# Designing a minibinder for a DUF7674 domain-containing protein

The target was a DUF7674 domain-containing protein from the Rhizobium/Agrobacterium group.

Target sequence: MSRISINFTTDLAERFEALKAVFSEHLHDNSGEILPHILVSDYLRRAQQCKNEQWVARFFAALETNFSGDYDDELSELLSVSVLEHIDPLNASDRELIQFLGMRMREEHRRIFGI

Starting binder sequence: MESDMEIVRELAAIVRRVIIRVRIDPKDPEAREELEAILEILEAARDYFKGNERALSKIEVRIAFARELYEKNQ

In silico complex, binder last:
């Protein structure tokens, strides 16, 4: 398991209060082990549930800061597979999250879905 | 090279659907069988795309996600 992805997902829960319960439940469910791809996708679900709360825009801004779009950037690949692929442009609720994507993540999201 | 990435994109879409299916119902034997199948396909794709670093990166991240699910739902 990569230290970079583990540190990143841990830092998100330290920064965003609304994610702390998701992180704690993840540790409890996985015997103290961090599974970064599952955890980030659970963070996305929490953000979807809370889409009208002010921290959500800041959460997506933090993701964008760590997203280069380069294939050799581990965090960009983590965010592509665990966040961007799970924002379905054919789903009305998911489409509301597109407004929060920064420039690089939005461009990659369009590429993933052919739009 | 462009055809390689088209194959990778199609595989990524299949993997995405299986990941979602497993997460919705992790005890479904059909979902578990699909997860095992995509892991085999992804490992074969790793061998097939040797020398294509971009394709390999896309394959490796999906192997990592699928393995997390496989281990969690044992």
């Amino acid at each position: 398991m990569s230290r970079i992805s583990i540190n990143f997902t841990t830092d998100l829960a330290e920064r965003f209060e609304a994610l702390k319960a998701v992180f704690s439940e993840h540790l409890h469910d996985n015997s103290g082990e961090i599974l970064p791809h599952i955890l980030v996708s659970d963070y996305l679900r929490r953000a979807q549930q809370c889409k009208n709360e002010q921290w959500v825009a800041r959460f997506f801004a933090a993701l964008e800061t760590n997203f280069s779009g380069d294939y050799d950037d581990e965090l960009s690949e983590l965010l592509s597979v665990s966040v961007l692929e799970h924002i379905d442009p054919l789903n009305a609720s998911d489409r509301e999250l597109i407004q929060f994507l920064g420039m690089r993540m939005r461009e990659e999201h369009r590429r993933i879905f052919g739009i | 090279m462009e055809s390689d990435m088209e194959i990778v994109r199609e595989l990524a879409a299949i993997v995405r659907r299986v990941i979602i299916r497993v997460r919705i119902d992790p005890k479904d034997p059909e979902a578990r069988e699909e997860l095992e199948a995509i892991l085999e396909i992804l490992e074969a794709a790793r061998d097939y795309f040797k020398g294509n670093e971009r394709a390999l990166s896309k394959i490796e991240v999906r192997i990592a996600f699928a393995r997390e699910l496989y281990e969690k739902n044992q």

All structures and mutation effects described here were inferred from computational predictions, not measured.

1. The first candidate carried p.Arg16Leu in the binder's first helix, where the arginine lay against the target's Glu85. It ranked far lower than the starting design, which remained the incumbent. The model could not place it on the target with confidence. Leucine is shorter and uncharged, so it probably lacked the reach or the positive charge that suited an acidic neighbour.

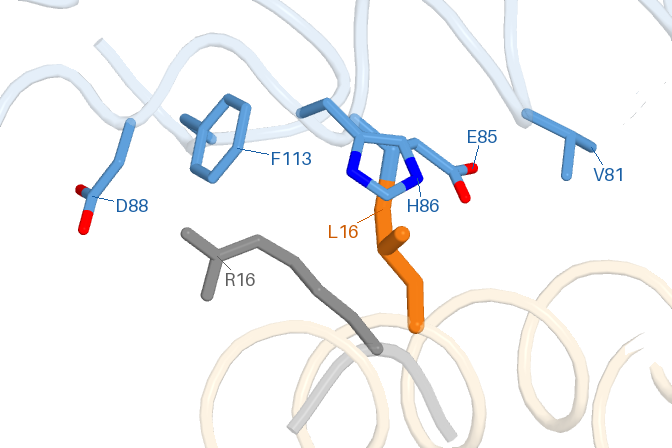
The p.Arg16Leu site near the target's Glu85, His86 and Phe113, with the old side chain in gray, the new one in orange and target residues in blue. Dashes in these pictures mark polar contacts in a single prediction; the description keeps to bonds found in a majority of the models.

2. In the third helix, p.Phe65Glu replaced a ring that packed against the target's His37, Ile38, Val81 and Ser82. The result was a much poorer predicted binder, with no reliable docking arrangement. Burying a carboxylate beside isoleucine and valine means stripping away its water, which likely added to the cost of losing the ring.

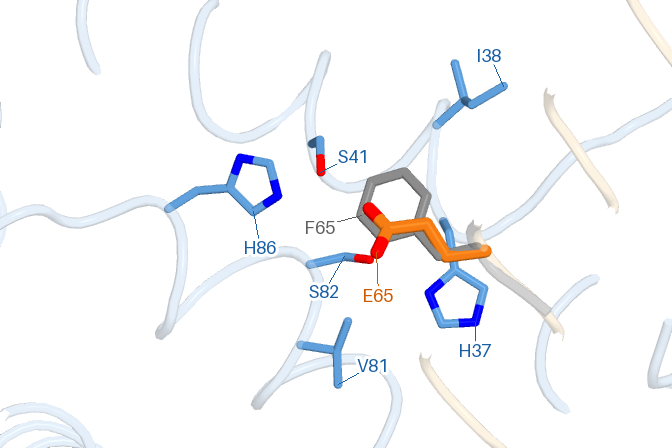
The p.Phe65Glu site among the target's His37, Ile38, Val81 and Ser82.

3. This candidate combined p.Val61Glu + p.Arg62Lys + p.Glu68Leu + p.Leu69Met. Val61 had touched the target's Glu77 and Val81, while Arg62 touched Val81 and formed a salt bridge with Glu85. Glu68 had packed on the target's Leu35, His37 and Ile38, hydrogen bonding to the last two, and Leu69 also touched Ile38. The candidate ranked far lower, and its position was uncertain. An acid beside Glu77 and the loss of Glu68's bonding group were both plausible causes, but could not be separated.

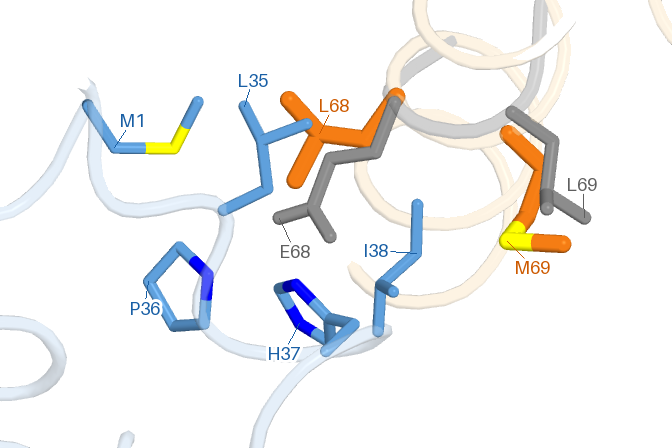
The p.Glu68Leu + p.Leu69Met sites, laid onto the incumbent's pose, near the target's Leu35, His37 and Ile38.

4. The single mutation p.Glu68Asn altered the residue that hydrogen bonded to the backbone of the target's His37 and Ile38, and to the His37 side chain. It made a far poorer predicted binder that found no convincing placement. Backbone NH groups at the start of a helix welcome a carboxylate, and the shorter, neutral asparagine probably could not cap them as well.

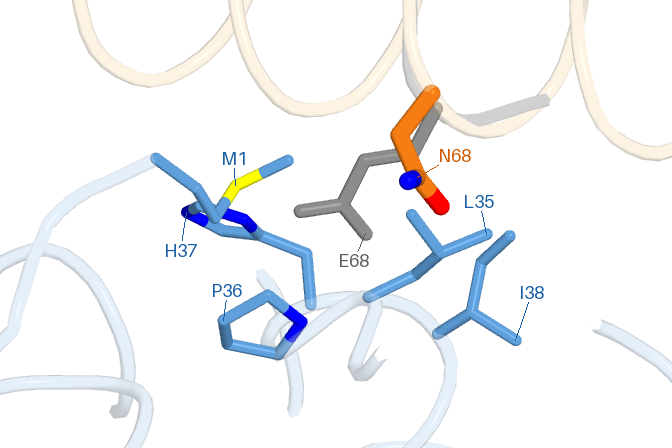
The p.Glu68Asn site, laid onto the incumbent's pose, beside the target's Pro36, His37 and Ile38.

5. Next came p.Arg16His + p.Glu53Trp + p.Phe65Thr + p.Lys72Tyr. On the target, Arg16 had touched Glu85, Glu53 had packed on and hydrogen bonded to Tyr71, and Phe65 had covered the patch around Ile38 and Val81. Lys72 had touched Ile38 and hydrogen bonded to Asn30. The combination fell far below the incumbent and could not be docked reliably. Losing Arg16 or Phe65 had already been costly, so this said little about the other two mutations.

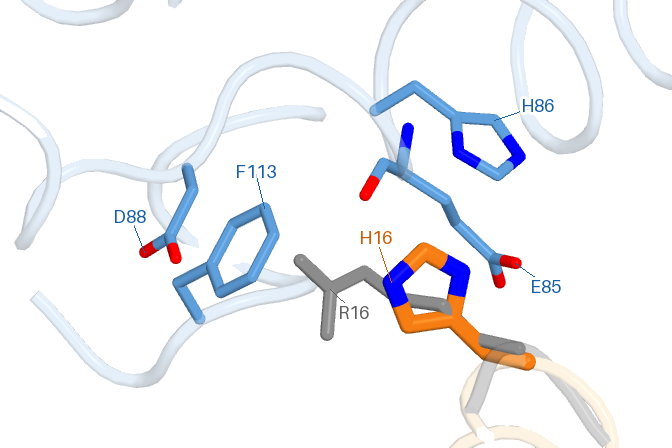
The p.Arg16His site, laid onto the incumbent's pose, near the target's Glu85, His86 and Phe113.

6. With p.Glu53Ile, a branched hydrocarbon replaced the third-helix glutamate that packed on and hydrogen bonded to the target's Tyr71. This candidate ranked much lower. Isoleucine kept the packing but not the bond. Farther away, Phe65 replaced Ile20 against the target's His86, and hydrogen bonds from Glu68 to the target's His37 side chain and from Lys72 to its Asn30 disappeared. The binder may have settled slightly differently along its whole length.

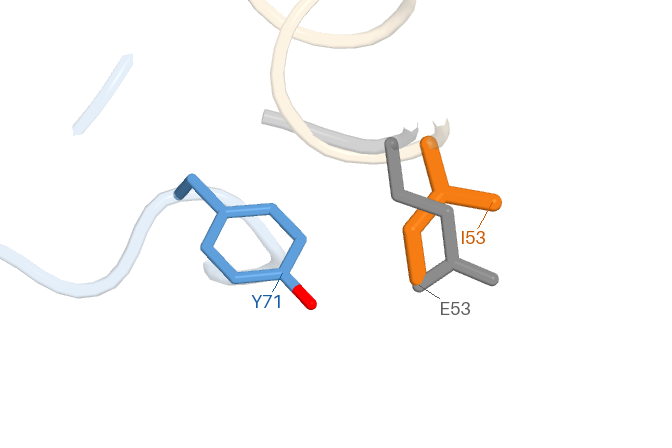
The p.Glu53Ile site beside the target's Tyr71.

7. The mutations p.Ile19Tyr + p.Glu53Tyr + p.Glu68Asp + p.Leu69Phe were made together. Ile19 had only grazed the target's His86, while Glu53 met Tyr71, Glu68 bonded to His37 and Ile38, and Leu69 rested on Ile38. This was a much poorer predicted binder, with no dependable model of the complex. Aspartate keeps the charge of Glu68 but is one carbon shorter and may have fallen short, though any of the new rings could also have interfered.

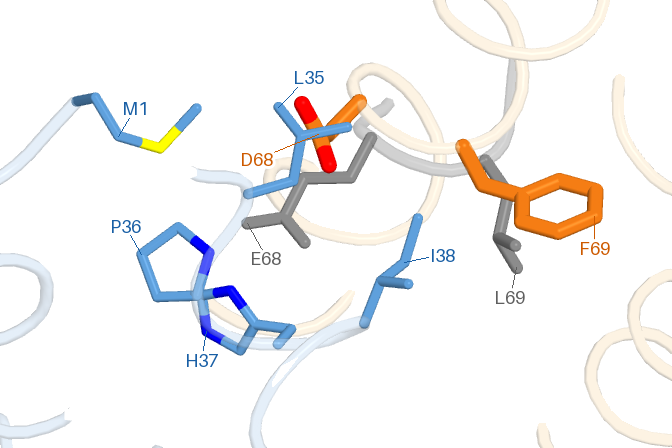
The p.Glu68Asp + p.Leu69Phe sites, laid onto the incumbent's pose, near the target's Leu35, His37 and Ile38.

8. The mutation p.Phe65Ser put a small polar residue where the ring had met the target's His37, Ile38, Val81 and Ser82. The candidate ranked far lower. It docked in a different way, with serine just brushing the target's Val81 and Glu85. Since serine is uncharged, the loss of the large ring seemed enough to upset this site.

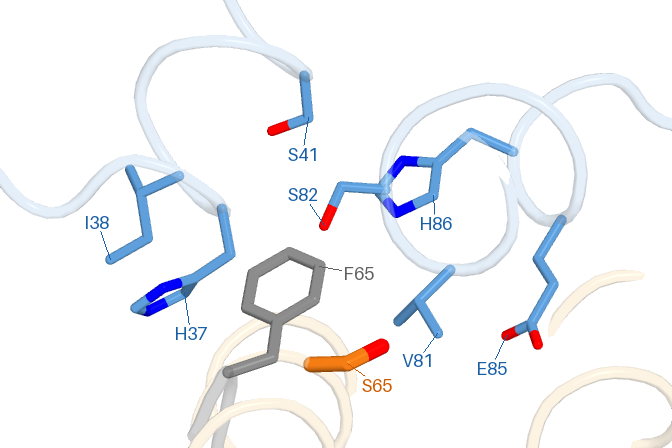
The p.Phe65Ser site with the target's His37, Ile38, Val81 and Glu85.

9. Near the start of the third helix, p.Arg54Gly removed a side chain that packed on the target's Tyr71. It gave a poorer predicted binder, though the drop was smaller than the earlier ones. Glycine hardly reached the tyrosine. The binder's Ser57 gained a hydrogen bond to the target's Glu77, while Lys58 stopped packing against it. Lost packing and glycine's tendency to loosen helices may both have contributed.

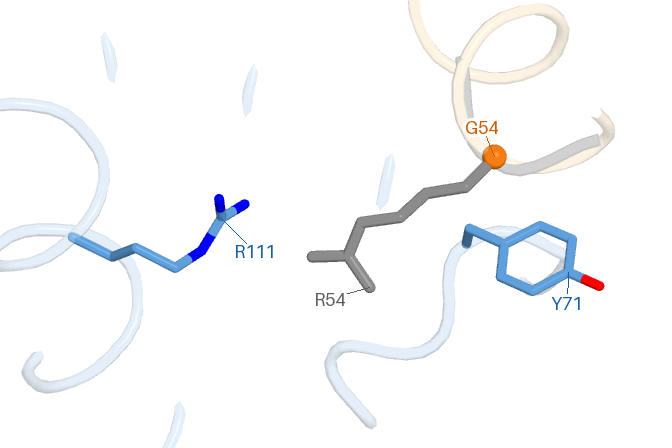
The p.Arg54Gly site with the target's Tyr71 and Arg111.

10. The mutation p.Arg16Glu reversed the charge of the residue lying against the target's Glu85. Its ranking was far below the incumbent's, and no trustworthy placement emerged. Repulsion between the two glutamates probably compounded the loss of arginine.

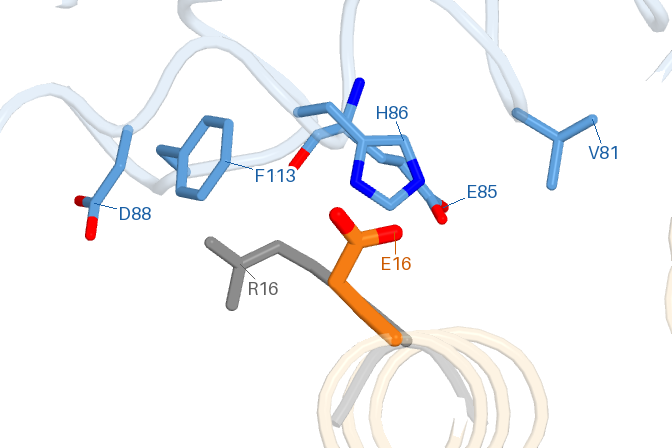
The p.Arg16Glu site, laid onto the incumbent's pose, near the target's Glu85, Asp88 and Phe113.

11. Near the binder's C terminus, p.Lys72Tyr was tried alone, replacing the lysine that hydrogen bonded to the target's Asn30 and touched Ile38. It was a better predicted binder and became the incumbent. Tyrosine gave up the hydrogen bond but packed against the target's Asn30, Leu35 and Ile38. Covering more of this partly hydrophobic edge apparently outweighed one polar contact.

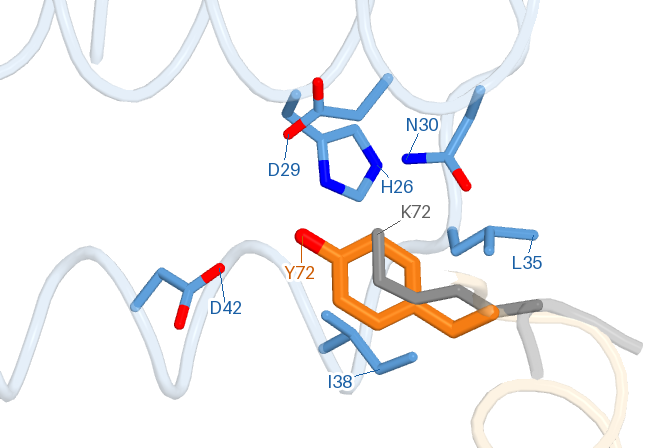
The p.Lys72Tyr site with the target's Asn30, Leu35 and Ile38.

12. In the new incumbent, Arg16 touched the target's Phe113 as well as Glu85, and p.Arg16Gln exchanged it for a neutral amide. The candidate ranked much lower. Glutamine packed on the target's Glu85 and hydrogen bonded to its backbone and to His86, but missed Phe113. The extra bonds apparently could not replace arginine's length and charge.

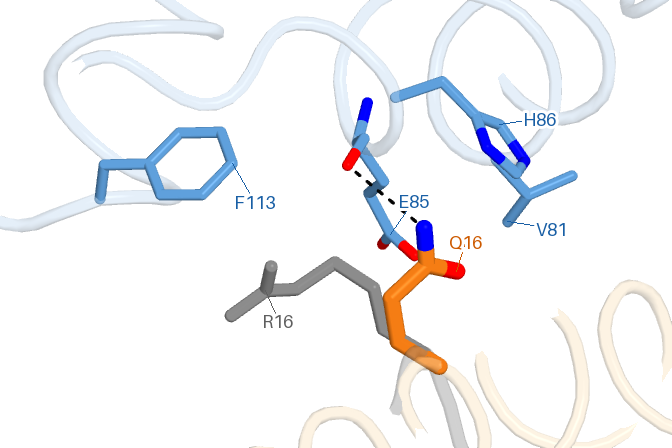
The p.Arg16Gln site near the target's Glu85, His86 and Phe113.

13. The mutation p.Phe65Tyr added a hydroxyl to the ring that sat against the target's His37, Ile38, Val81 and Ser82. This candidate ranked higher and took over as the incumbent. The ring still packed on the target's His37, Ile38 and Val81, traded Ser82 for His86, and hydrogen bonded to Ser41 and His86. Unlike glutamate or serine, tyrosine kept the aromatic bulk, and it likely gained by also satisfying polar groups at the rim of the patch.

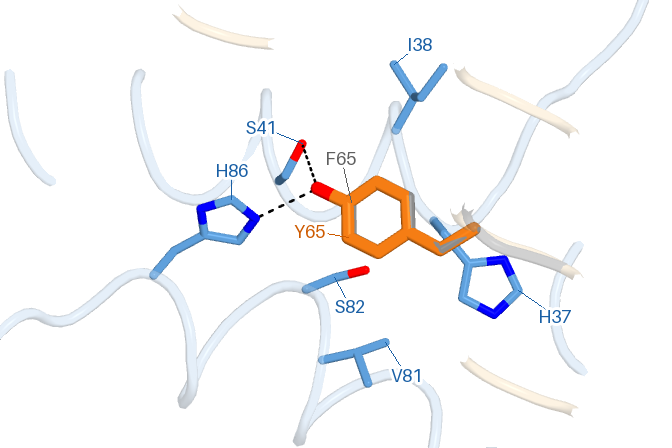
The p.Phe65Tyr site with the target's His37, Ile38, Ser41, Val81 and His86.

14. This candidate carried p.Glu53Gln + p.Tyr65Phe + p.Glu68Asp + p.Leu69Glu. On the target, Glu53 had bonded to Tyr71, Tyr65 to Ser41 and His86, and Glu68 to His37 and Ile38, while Leu69 packed on Ile38. A far poorer predicted binder resulted, with no well-defined position. The mutations undid the gain at position 65, shortened residue 68 and set a charge beside hydrophobic Ile38, so the drop may have had several sources.

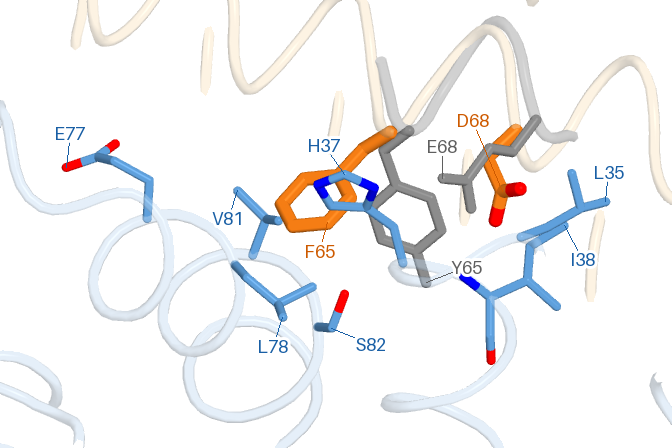
The p.Tyr65Phe + p.Glu68Asp sites, laid onto the incumbent's pose, near the target's His37, Ile38 and Val81.

15. The mutation p.Glu71Tyr changed a third-helix residue that made no lasting contact with the target. The ranking was essentially unchanged, and the incumbent stayed. The new tyrosine did not engage the target either, so it presumably had nothing to contribute to the interface.

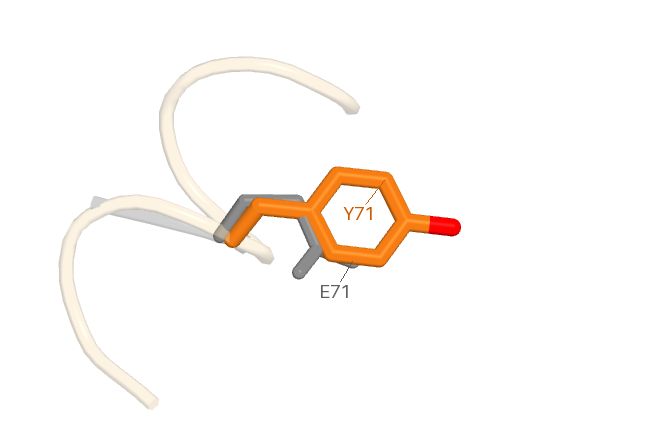
The p.Glu71Tyr site, with no target residue near enough to draw.

16. With p.Arg16Ile, a branched, nonpolar residue replaced the arginine that touched the target's Glu85 and Phe113. It ranked far lower. Isoleucine kept the contact with Glu85 but lost Phe113. Like every replacement tried here, it was shorter than arginine and lacked a firm positive charge, so which property mattered more remained open.

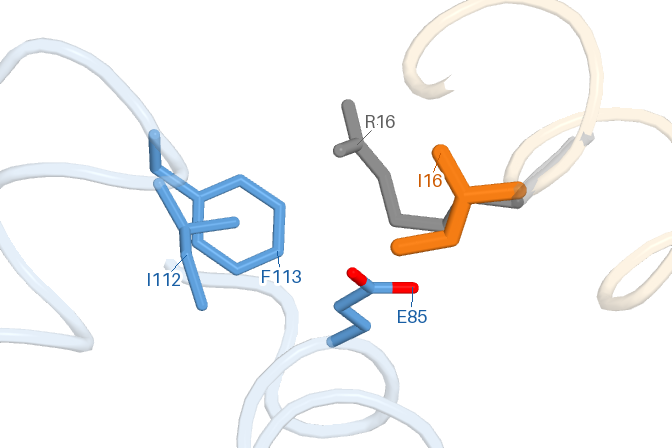
The p.Arg16Ile site near the target's Glu85, Ile112 and Phe113.

17. In the loop before the third helix, p.Gly51Asp altered a residue with no persistent target contact. The candidate ranked about level with the incumbent and was not kept. Aspartate also stayed clear of the target, and the loop seemed to tolerate it.

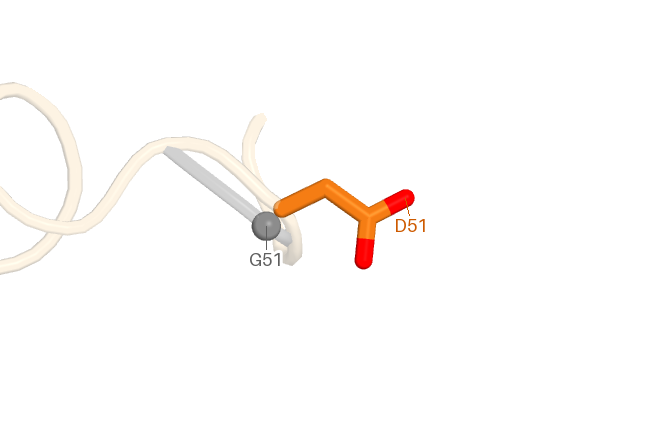
The p.Gly51Asp site, with no target residue near enough to draw.

18. The mutation p.Glu68Asn was tried again, now alongside Tyr65 and Tyr72. Here Glu68 packed along the target's Leu35 to Ile38 and bonded to His37 and Ile38. The candidate was a much poorer predicted binder and could not be placed confidently. The two tyrosines apparently could not compensate for losing the carboxylate at the start of that target helix.

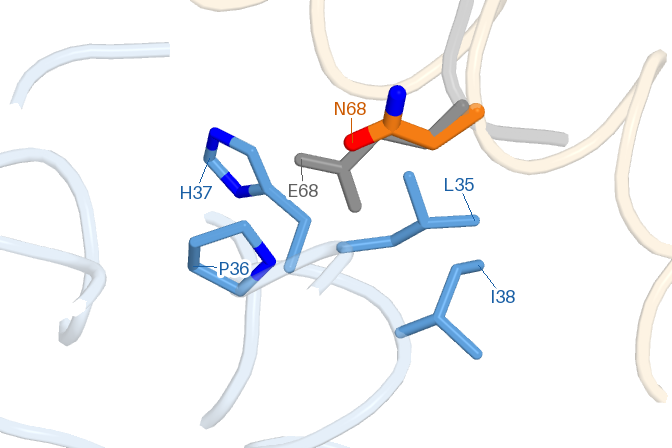
The p.Glu68Asn site, laid onto the incumbent's pose, beside the target's Leu35, Pro36, His37 and Ile38.

19. This candidate combined p.Arg23Tyr + p.Asp25Glu + p.Glu71Tyr + p.Tyr72Lys. Arg23, in the first helix, had hydrogen bonded to the target's Ser41 and formed a salt bridge with Asp42. Asp25 and Glu71 had no stable contacts, and Tyr72 had packed on the target's Asn30, Leu35 and Ile38. The candidate ranked higher and became the incumbent. Tyr23 packed on the target's Ser41, Arg45 and His86, and hydrogen bonded to the backbone of Ser41 and Asp42 and to the Asp42 side chain. Residues 25 and 71 remained free, while Lys72 touched the target's Leu35 and Ile38. Elsewhere, Ile20 and Tyr65 regained contact with the target's His86 and Ser82, respectively. Tyr23 was the likeliest source of the gain, but it was never tested alone.

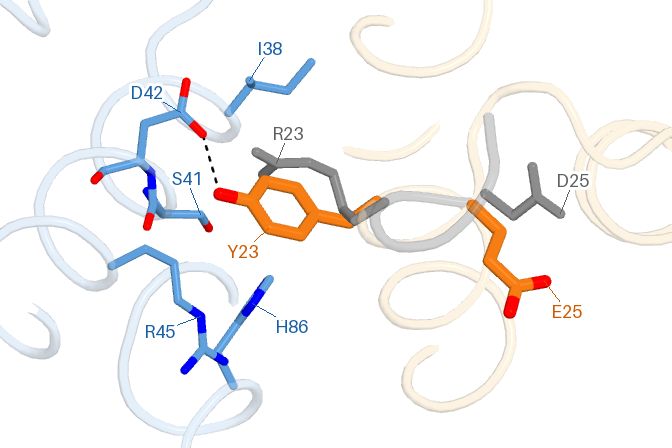
The p.Arg23Tyr + p.Asp25Glu sites, with the target's Ser41, Asp42, Arg45 and His86.

That candidate was the best overall and a far better predicted binder than the starting design, with a confidently modelled interface. It carried p.Arg23Tyr + p.Asp25Glu + p.Phe65Tyr + p.Glu71Tyr, with position 72 back at its original lysine.

Final binder sequence: MESDMEIVRELAAIVRRVIIRVYIEPKDPEAREELEAILEILEAARDYFKGNERALSKIEVRIAYARELYYKNQ

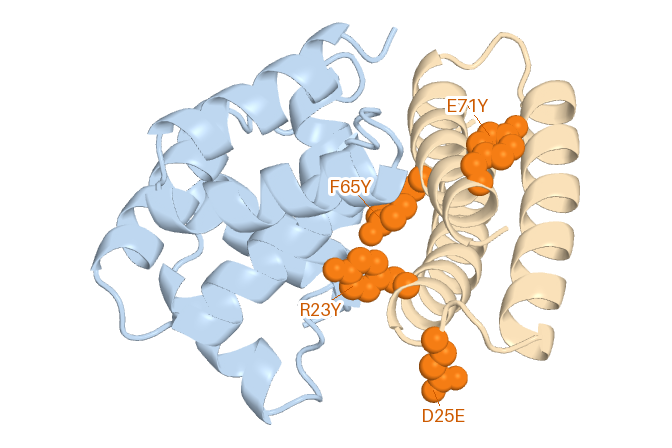
The final complex, with the target in pale blue, the binder in pale orange and side chains that differ from the start as orange spheres.

For this target, the predictions favored an aromatic ring at binder position 65, covering the target's His37, Ile38 and Val81. Tyrosine did best, probably because it also bonded to Ser41 and His86. They favored glutamate at 68, against the target's His37 and Ile38 backbone, and arginine at 16, beside its Glu85 and Phe113. Tyrosine at 23 looked promising, though it arrived with other mutations. Tyrosine at 72 helped on its own but was dispensable.

Around the target's Tyr71, the predictions favored keeping Glu53 and Arg54. Glu53 only packed there in the final design, so its hydrogen bond may not be what mattered. Supporting contacts, never varied alone, came from Ile20, Val61 and Leu69 against the target's His86, Val81 and Ile38, from Ser57 against its Tyr71, and from Lys58 and Arg62 pairing with its Glu77 and Glu85.

The changes to avoid, by these predictions, were small or acidic residues at 65, shorter or neutral ones at 68, replacements for Arg16, isoleucine at 53 and glycine at 54. The mutations tried alone at 51 and 71, which lay clear of the target, made little difference.